The target is ribosome-binding factor A from Bacteroidota: MDSRRQQKIGMLMKEEFSSLLNKDYKVLFGKGLISVTNVKVTSDLSIARFYLSIFNVEDKEETLKRFRELTAEFRGKLGGKLRHQLRKIPEFEFYIDETLDYVFHMEQVLKDLKKE

The starting binder is a nanobody, numbered sequentially along its chain: DVQLVESGGGLVQPGGSLRLSCAYSGSISGLLSVDWYRQAPGKERELVAGINLIPTNYADSTNYADSVKGRFTISRDSAKNTVYLQMNSLKPEDTAVYYCNADKLILDREVHYWGQGTQVTVSS

Here is the predicted structure of the unmutated complex.
């Protein structure tokens, strides 16, 4: 259960990480688009789970591996930005947010049925 | 420290409207949210509405107590460091002292700052 505190910290990290990606890591996107859709922190603030929506990228899992390889660099930069607000930057975990992909797929199936 | 000054309270008839203002100043860098609470005589202080101050490319994140949804609107003017509570269709049960609360994160701890409050009286 996410407390209001956890939700606020998640939103703070979401904003700061989104800003970092757009400023310094645009090359990871290539021709695609990557959005941070949510950040959930554990109640003890030890882990931050980043959910990523990835569009127009041929290999989403390879992109995710690149994010995981950059974790130490990301934590260093966000830790610096948040040094007065957090005692310690959490460990990062990265996940693909497939919710929009499922909804898009179901809408295509429904459109195909309506063509009868 | 963060200082909060509420204003805009008063006496109003049922069905009337008031707009409360909360001006925040001081060490305001790092504020997470500004919330409105109220406390009626003999009752516990309760959350009325809140607004997230964290910058985003999306619409402001707001929340409301069920008892005020559709009647009250929280908003902000970042240039004036002010949060507003527009209260419409006021009822006698909205009578309370309204407090502004700011929330700041310092080394994993939420630190809350309170204003002195402004009285709202809805009287038939």
């Amino acid at each position: 259960m996410d407390s209001r505190r956890q939700q606020k910290i998640g939103m703070l990290m979401k904003e700061e990480f989104s800003s970092l990606l757009n400023k310094d890591y645009k090359v990871l996107f290539g021709k695609g688009l990557i959005s941070v859709t949510n950040v959930k922190v554990t109640s003890d603030l030890s882990i931050a789970r980043f959910y990523l929506s990835i569009f127009n990228v041929e290999d989403k899992e390879e992109t995710l591996k690149r994010f995981r390889e950059l974790t130490a660099e990301f934590r260093g930069k966000l830790g610096g930005k948040l040094r007065h607000q957090l005692r310690k930057i959490p460990e990062f975990e990265f996940y693909i947010d497939e919710t929009l992909d499922y909804v898009f797929h179901m809408e295509q199936v429904l459109k195909d049925l309506k063509k009868e | 420290d963060v200082q909060l000054v509420e204003s805009g309270g008063g006496l109003v008839q049922p069905g009337g409207s008031l707009r409360l203002s909360c001006a925040y100043s001081g060490s305001i860098s790092g504020l997470l949210s500004v919330d409105w609470y109220r406390q009626a005589p003999g009752k516990e202080r309760e959350l009325v509405a809140g607004i997230n101050l964290i910058p985003t490319n999306y619409a402001d994140s707001t929340n409301y107590a069920d008892s005020v949804k559709g009647r009250f609107t929280i908003s902000r003017d970042s240039a004036k460091n002010t949060v507003y509570l527009q209260m419409n269709s006021l009822k006698p049960e909205d009578t309370a002292v309204y407090y502004c609360n700011a929330d700041k994160l310092i080394l994993d701890r939420e630190v809350h700052y309170w204003g002195q409050g402004t009285q709202v009286t809805v009287s038939s």

All structures and binding effects described here are computed predictions, not measurements.

Mutant 1 changes binder Asn52 to Val and Tyr58 to Phe, both in CDR2. Asn52 rests against target Met11, while Tyr58 only grazes target Lys14. Computed binding rises sharply, and this mutant becomes the baseline. Val52 contacts target Lys8 as well as Met11, Phe58 remains peripheral, and binder Asn63 gains a hydrogen bond to target Arg4. Valine plausibly suits the nonpolar parts of Met11 and Lys8 better than an amide does, although the two mutations are not tested separately.

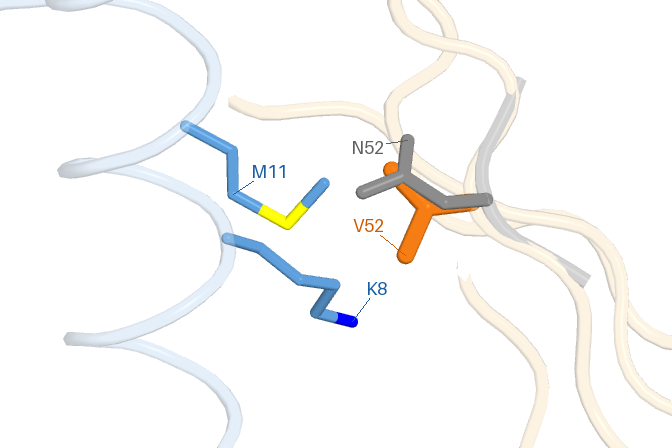
Binder Asn52 to Val beside target Lys8 and Met11, with old side chains gray, new ones orange and target residues blue in all close-ups. Here and below, any dashes link polar atoms that lie close in one sampled model; the discussion ignores those that don't recur across predictions.

Mutant 2 changes Leu105 to Lys and Asp108 to Thr in CDR3. Leu105 lies against target Ile9 and Gln85; Asp108 contacts target Leu45 and forms hydrogen bonds involving backbone atoms with target Arg5, Gln85 and Arg87. The pair is predicted to impair binding severely, and the baseline stands. No reliable complex emerges. Adding a positive charge and removing a negative one probably suits this basic surface poorly.

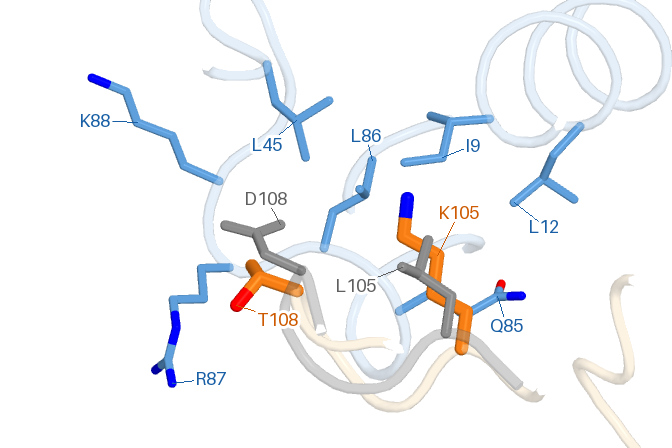
Leu105 to Lys and Asp108 to Thr, overlaid on the baseline pose near target Ile9, Leu45, Gln85 and Arg87.

Mutant 3 changes Pro55 to Tyr and Phe58 to Leu, CDR2 residues that only brush target Glu15 and Lys14, respectively. Computed binding is essentially unchanged, so neither is kept. Tyr55 meets target Met11 and hydrogen-bonds to Lys14, but Leu58 has no stable partner, and binder Ile54 and Ser61 lose Met11. The gains and losses may cancel.

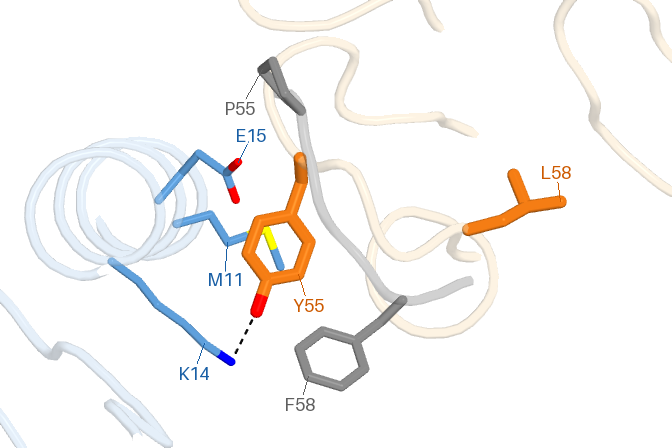
Pro55 to Tyr and Phe58 to Leu near target Met11, Lys14 and Glu15.

Mutant 4 changes Pro55 to Leu and, in CDR3, Asp103 to Ser. Pro55 makes little contact, whereas Asp103 forms a salt bridge with target Lys8. Together they are predicted to improve binding, and both enter the baseline. Ser103 hydrogen-bonds to Lys8, Leu55 leans on target Met11, and binder Thr56 and Asn57 gain backbone hydrogen bonds to target Glu15. Replacing proline may let CDR2 settle against the target helix, and a charge at 103 appears dispensable.

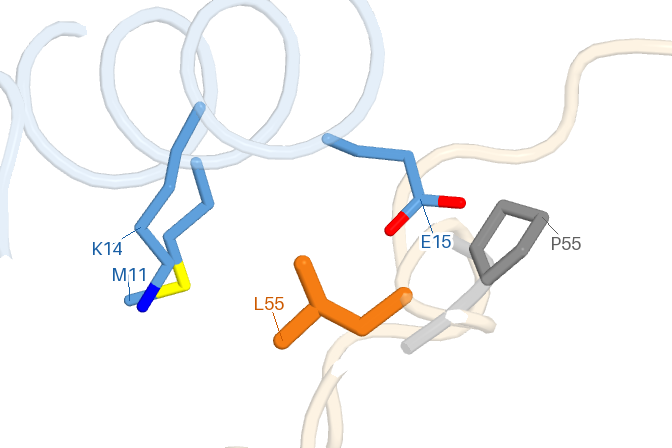
Pro55 to Leu near target Met11, Lys14 and Glu15.

Mutant 5 changes Ile106 to Asp and Asp108 to Asn. Ile106 skims target His84 and Gln85, and Asp108 engages target Arg5, Leu45, Gln85 and Arg87. Computed binding drops steeply, and the pair is discarded. Both positions keep their contacts, although binder Ile54 loses target Met11 and Asn57 loosens its hold on target Glu15. The local contacts do not explain the drop; moving a negative charge within CDR3 may matter.

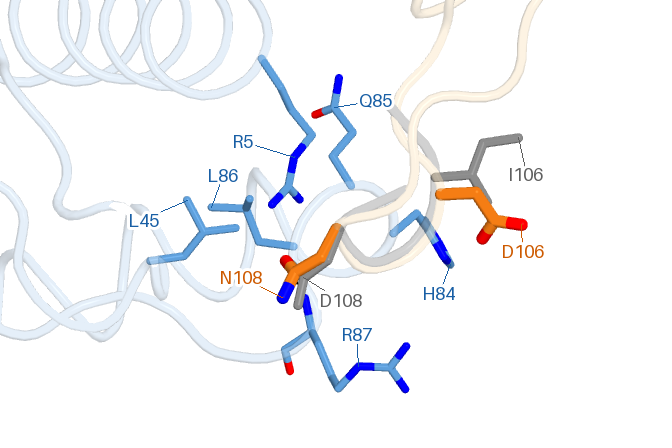
Ile106 to Asp and Asp108 to Asn near target Arg5, Leu45, His84, Gln85 and Arg87.

Mutant 6 changes Ser33 to Ala in CDR1 and Ile54 to Ser in CDR2. Ser33 hydrogen-bonds to target Lys8, and Ile54 sits on target Met11 and Leu12. A large loss of binding is predicted, leaving the baseline in place. Ala33 still touches Lys8 but lacks the bonding hydroxyl, while Ser54 trades its nonpolar contacts for a hydrogen bond to target Glu15. Binder Leu55 also leaves Met11, so poorer coverage of the hydrophobic patch is a likely contributor.

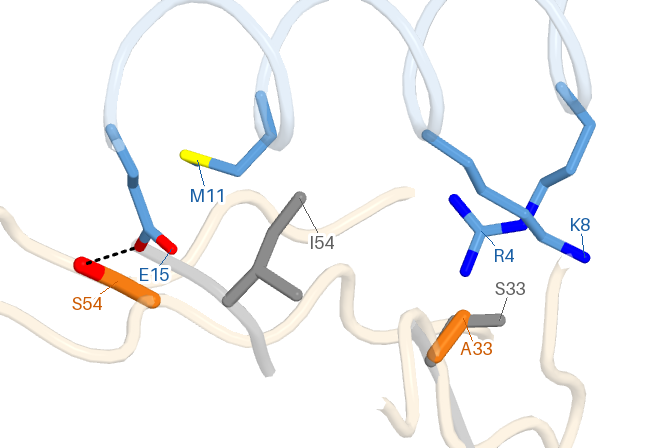
Ser33 to Ala and Ile54 to Ser, with the baseline overlaid on the mutant pose near target Arg4, Lys8, Met11 and Glu15.

Mutant 7 combines Ser33 to Ala with Glu110 to Pro in CDR3. Both original residues engage target Lys8, by a hydrogen bond and a salt bridge, respectively. Computed binding goes down markedly, and neither mutation is retained. The binder's placement becomes uncertain. Lys8 is deprived of polar partners, and proline may also distort the loop.

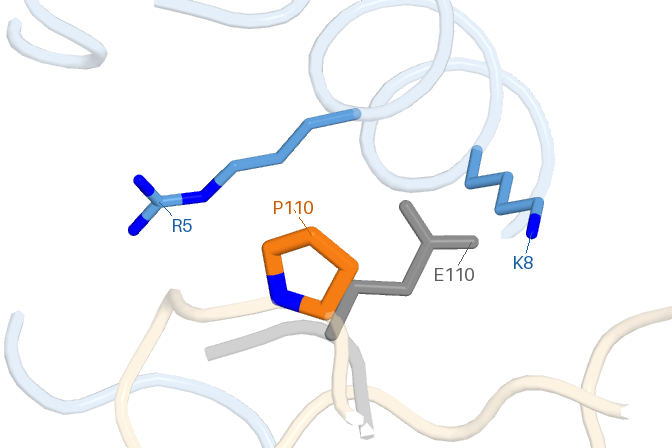
Glu110 to Pro near target Arg5 and Lys8.

Mutant 8 changes Leu32 to Asn in CDR1 and Asn57 to Leu in CDR2. Leu32 lies along target Lys8, and Asn57 hydrogen-bonds to target Glu15 and Ser19. These mutations are predicted to impair binding greatly and are set aside. Asn32 hardly reaches Lys8. Leu57 touches target Glu15, Ser18 and Ser19 but keeps only backbone hydrogen bonding. Each new side chain seems to have the opposite polarity to what its site favors.

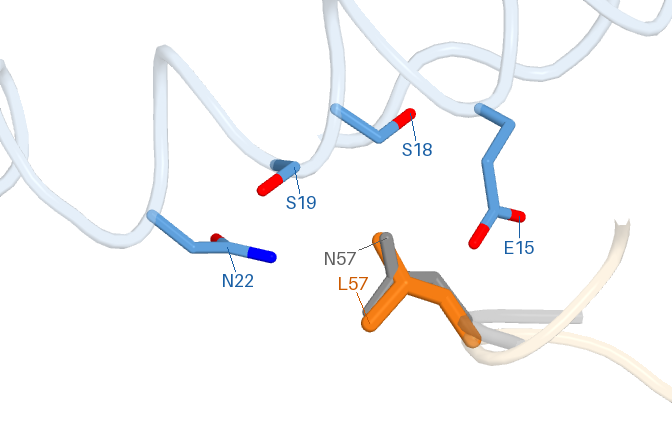
Asn57 to Leu near target Glu15, Ser18, Ser19 and Asn22.

Mutant 9 changes Ser103 to Val and Leu107 to Ser. Ser103 hydrogen-bonds to target Lys8; Leu107 pairs its backbone with target His84 and Gln85 and nestles against His84 and Arg87. Computed binding falls far below the baseline, which is retained. No dependable pose is found. Valine cannot bond to Lys8 as aspartate and serine do, and serine at 107 offers little packing surface; either could be responsible.

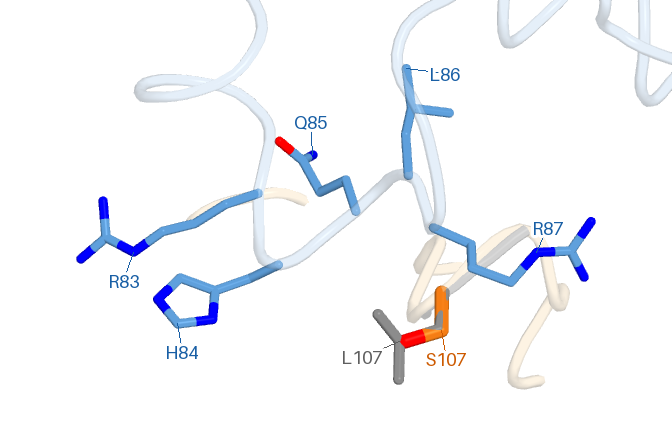
Leu107 to Ser near target Arg83, His84, Gln85, Leu86 and Arg87.

Mutant 10 changes Ile54 to Val and Thr56 to Arg. Ile54 covers target Met11 and Leu12, and Thr56 hydrogen-bonds to target Glu15. Computed binding goes up, making this the new baseline. Val54 preserves the hydrophobic contacts, while Arg56 forms salt bridges with target Glu15 and Glu16 and a hydrogen bond to Ser19. Charge pairing with this acidic patch plausibly outweighs repulsion from nearby target Lys81, though Val54 may contribute too.

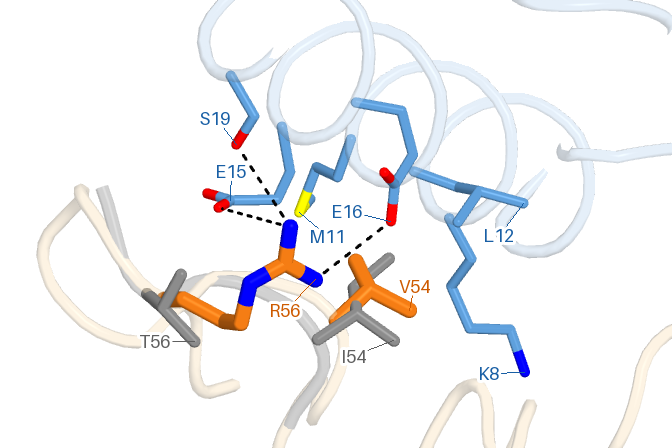
Ile54 to Val and Thr56 to Arg near target Met11, Leu12, Glu15, Glu16 and Ser19.

Mutant 11 changes Ser33 to Gln and Asn57 to Gln. The original residues hydrogen-bond to target Lys8 and Glu15, respectively. The prediction is a strong impairment of binding, so the baseline holds. Both glutamines keep these partners, and Gln57 also reaches target Asn22. However, binder Asp35 loses its salt bridge to target Arg4, Val52 leaves Lys8, and Arg56 releases target Ser19. The longer side chains may push their neighbors out of position.

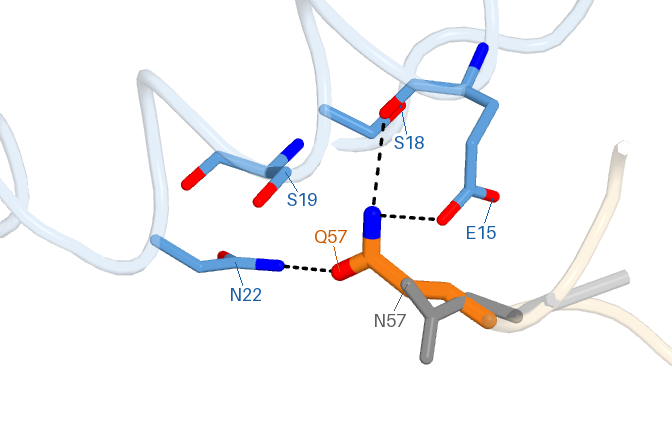
Asn57 to Gln near target Glu15, Ser18, Ser19 and Asn22.

Mutant 12 changes Gly50 to Asn in CDR2 and Asp108 to Leu. Gly50 is in marginal contact with target Arg4, while Asp108 sits among target Arg5, Leu45, Gln85 and Arg87. Computed binding declines heavily, and the mutant is dropped. Its binding geometry is unresolved. Leucine removes a negative charge from basic surroundings, and a side chain at 50 may cause crowding.

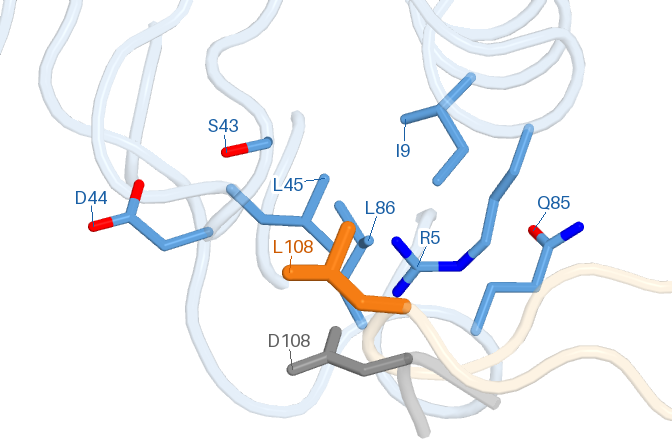
Asp108 to Leu, overlaid on the baseline pose near target Arg5, Ile9, Leu45 and Gln85.

Mutant 13 changes Arg56 to Phe and Leu105 to Ile. Arg56 bridges target Glu15 and Glu16, and Leu105 contacts target Ile9 and Gln85. This combination is predicted to impair binding substantially and is not adopted. Ile105 keeps the same partners, but Phe56 has no lasting contact, and binder Val54 and Leu55 lose target Leu12 and Met11, respectively. Removing the salt bridges probably loosens CDR2.

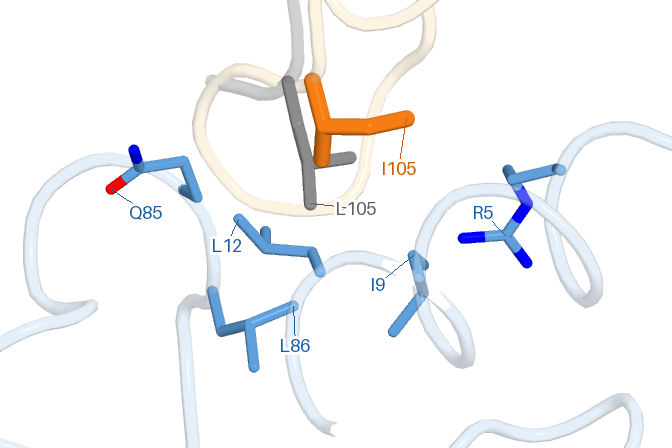
Leu105 to Ile near target Arg5, Ile9, Leu12, Gln85 and Leu86.

Mutant 14 changes Val52 to Leu and Arg56 to Ile. Val52 fits against target Lys8 and Met11, and Arg56 pairs with the target's glutamates. Computed binding goes down by a wide margin, and the baseline stays. The complex cannot be modelled reliably. Isoleucine offers the acidic patch no polar group, and leucine may be too bulky at 52.

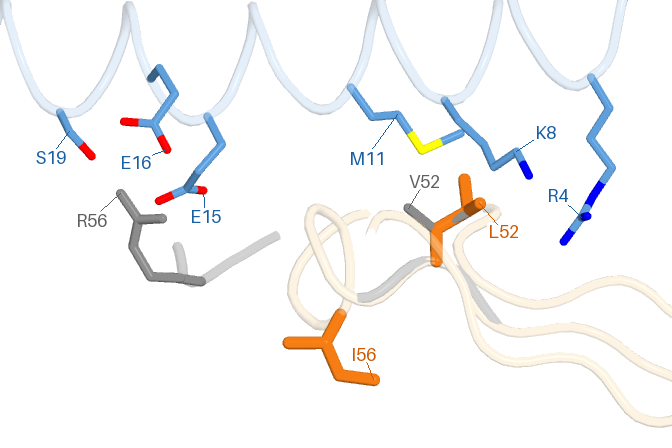
Val52 to Leu and Arg56 to Ile, overlaid on the baseline pose near target Lys8, Met11, Glu15 and Glu16.

Mutant 15 changes Gly50 to Asp and Leu107 to Pro. Gly50 just reaches target Arg4, while the Leu107 backbone bonds to target His84, Gln85 and Arg87. Predicted binding is far weaker, and neither mutation is carried forward. Asp50 forms a salt bridge with Arg4, but binder Asp35 and Asn63 lose theirs or their hydrogen bonding to it, so Arg4 seems merely to switch partners. Pro107 stays in contact without the backbone hydrogen bonds, consistent with proline's missing amide hydrogen and restricted shape.

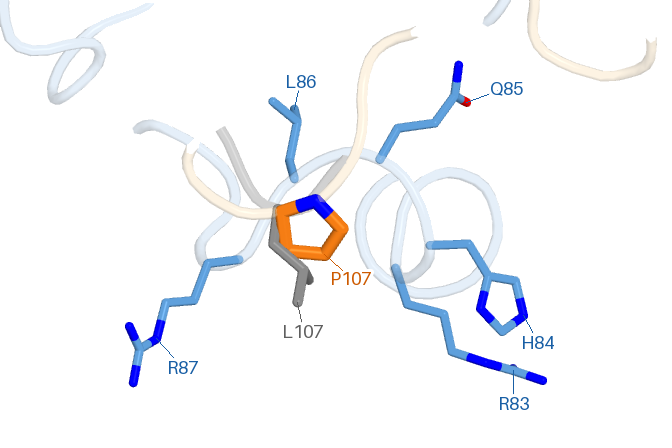
Leu107 to Pro near target Arg83, His84, Gln85, Leu86 and Arg87.

Mutant 16 changes Val54 to Leu and Leu55 to Asn. Both original residues touch target Met11, and Val54 also meets target Leu12. The pair is predicted to impair binding and is not kept. Leu54 contacts Met11 and Glu15 but misses Leu12, while Asn55 leaves Met11 and only grazes Glu15. Thinner hydrophobic coverage is a plausible cause.

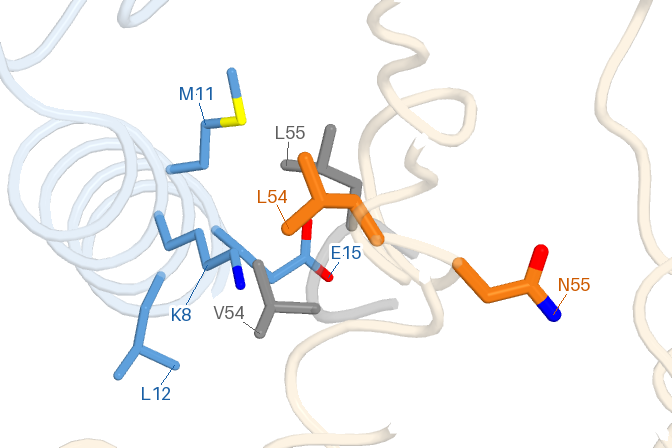
Val54 to Leu and Leu55 to Asn near target Lys8, Met11, Leu12 and Glu15.

Mutant 17 changes Arg56 to Tyr and Asp108 to Phe. Arg56 engages target Glu15 and Glu16, and Asp108 lies by target Arg5 and Arg87. Computed binding falls drastically, and the baseline is unchanged. No trustworthy pose results, perhaps because bulky, neutral rings replace complementary charges in both loops.

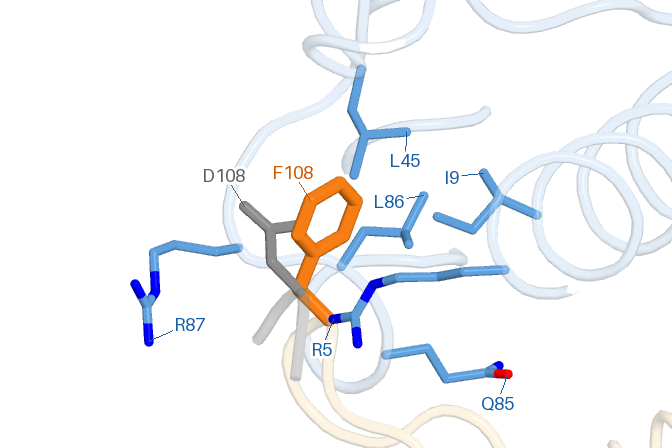
Asp108 to Phe near target Arg5, Ile9, Leu45, Gln85, Leu86 and Arg87.

Mutant 18 changes Leu55 to Ser and Leu105 to Phe. Leu55 rests on target Met11, and Leu105 on target Ile9 and Gln85. A major decrease in binding is predicted, and the mutant is set aside. Ser55 exchanges Met11 for a hydrogen bond to target Glu15. Phe105 additionally reaches target Arg5, Lys8 and Leu86, but binder Leu107 loses its bond to target Arg87, and Asp108 leaves target Leu45. The ring may displace CDR3 despite its wider contacts.

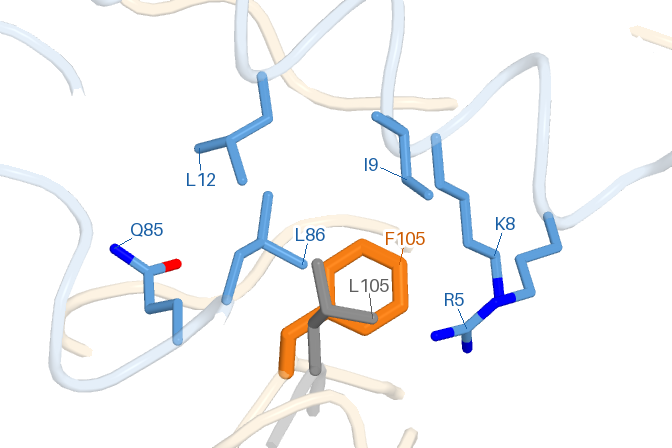
Leu105 to Phe near target Arg5, Lys8, Ile9, Leu12, Gln85 and Leu86.

The best design overall is mutant 10, which carries Asn52 to Val, Ile54 to Val, Pro55 to Leu, Thr56 to Arg, Tyr58 to Phe and Asp103 to Ser. Its interface is modelled with confidence, and its predicted binding is far better than that of the starting nanobody.

Its sequence is: DVQLVESGGGLVQPGGSLRLSCAYSGSISGLLSVDWYRQAPGKERELVAGIVLVLRNFADSTNYADSVKGRFTISRDSAKNTVYLQMNSLKPEDTAVYYCNASKLILDREVHYWGQGTQVTVSS

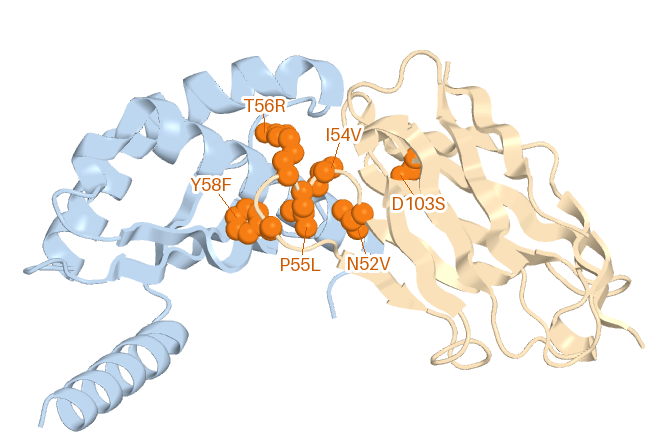
The whole final complex, with the target pale blue, the binder pale orange and side chains that differ from the start as orange spheres.

Because every mutation is tested in a pair, preferences at single positions remain inferences. The predictions favor a binder that follows the changing chemistry of the target's first helix. At its basic end, target Arg4 is met by binder Asp35 and Asn63, and target Lys8 by Ser33, Ser103 and Glu110, with Leu32 alongside. In the middle, target Met11 and Leu12 suit modest aliphatic side chains such as binder Val52, Val54 and Leu55. At the acidic patch of target Glu15 and Glu16, the favored partners are binder Arg56 and the short, polar Asn57. In CDR3, the predictions favor Leu105 against target Ile9, with Leu107 and Asp108 holding backbone hydrogen bonds along target His84 to Arg87.

They disfavor uncharged nonpolar or aromatic residues at binder position 56, polar ones at 32 and 54, small polar ones at 55, proline at 107 or 110, added bulk at 50, and every tested replacement of Leu105 or Asp108. New contacts appear to offer little when they displace those that neighboring residues already make.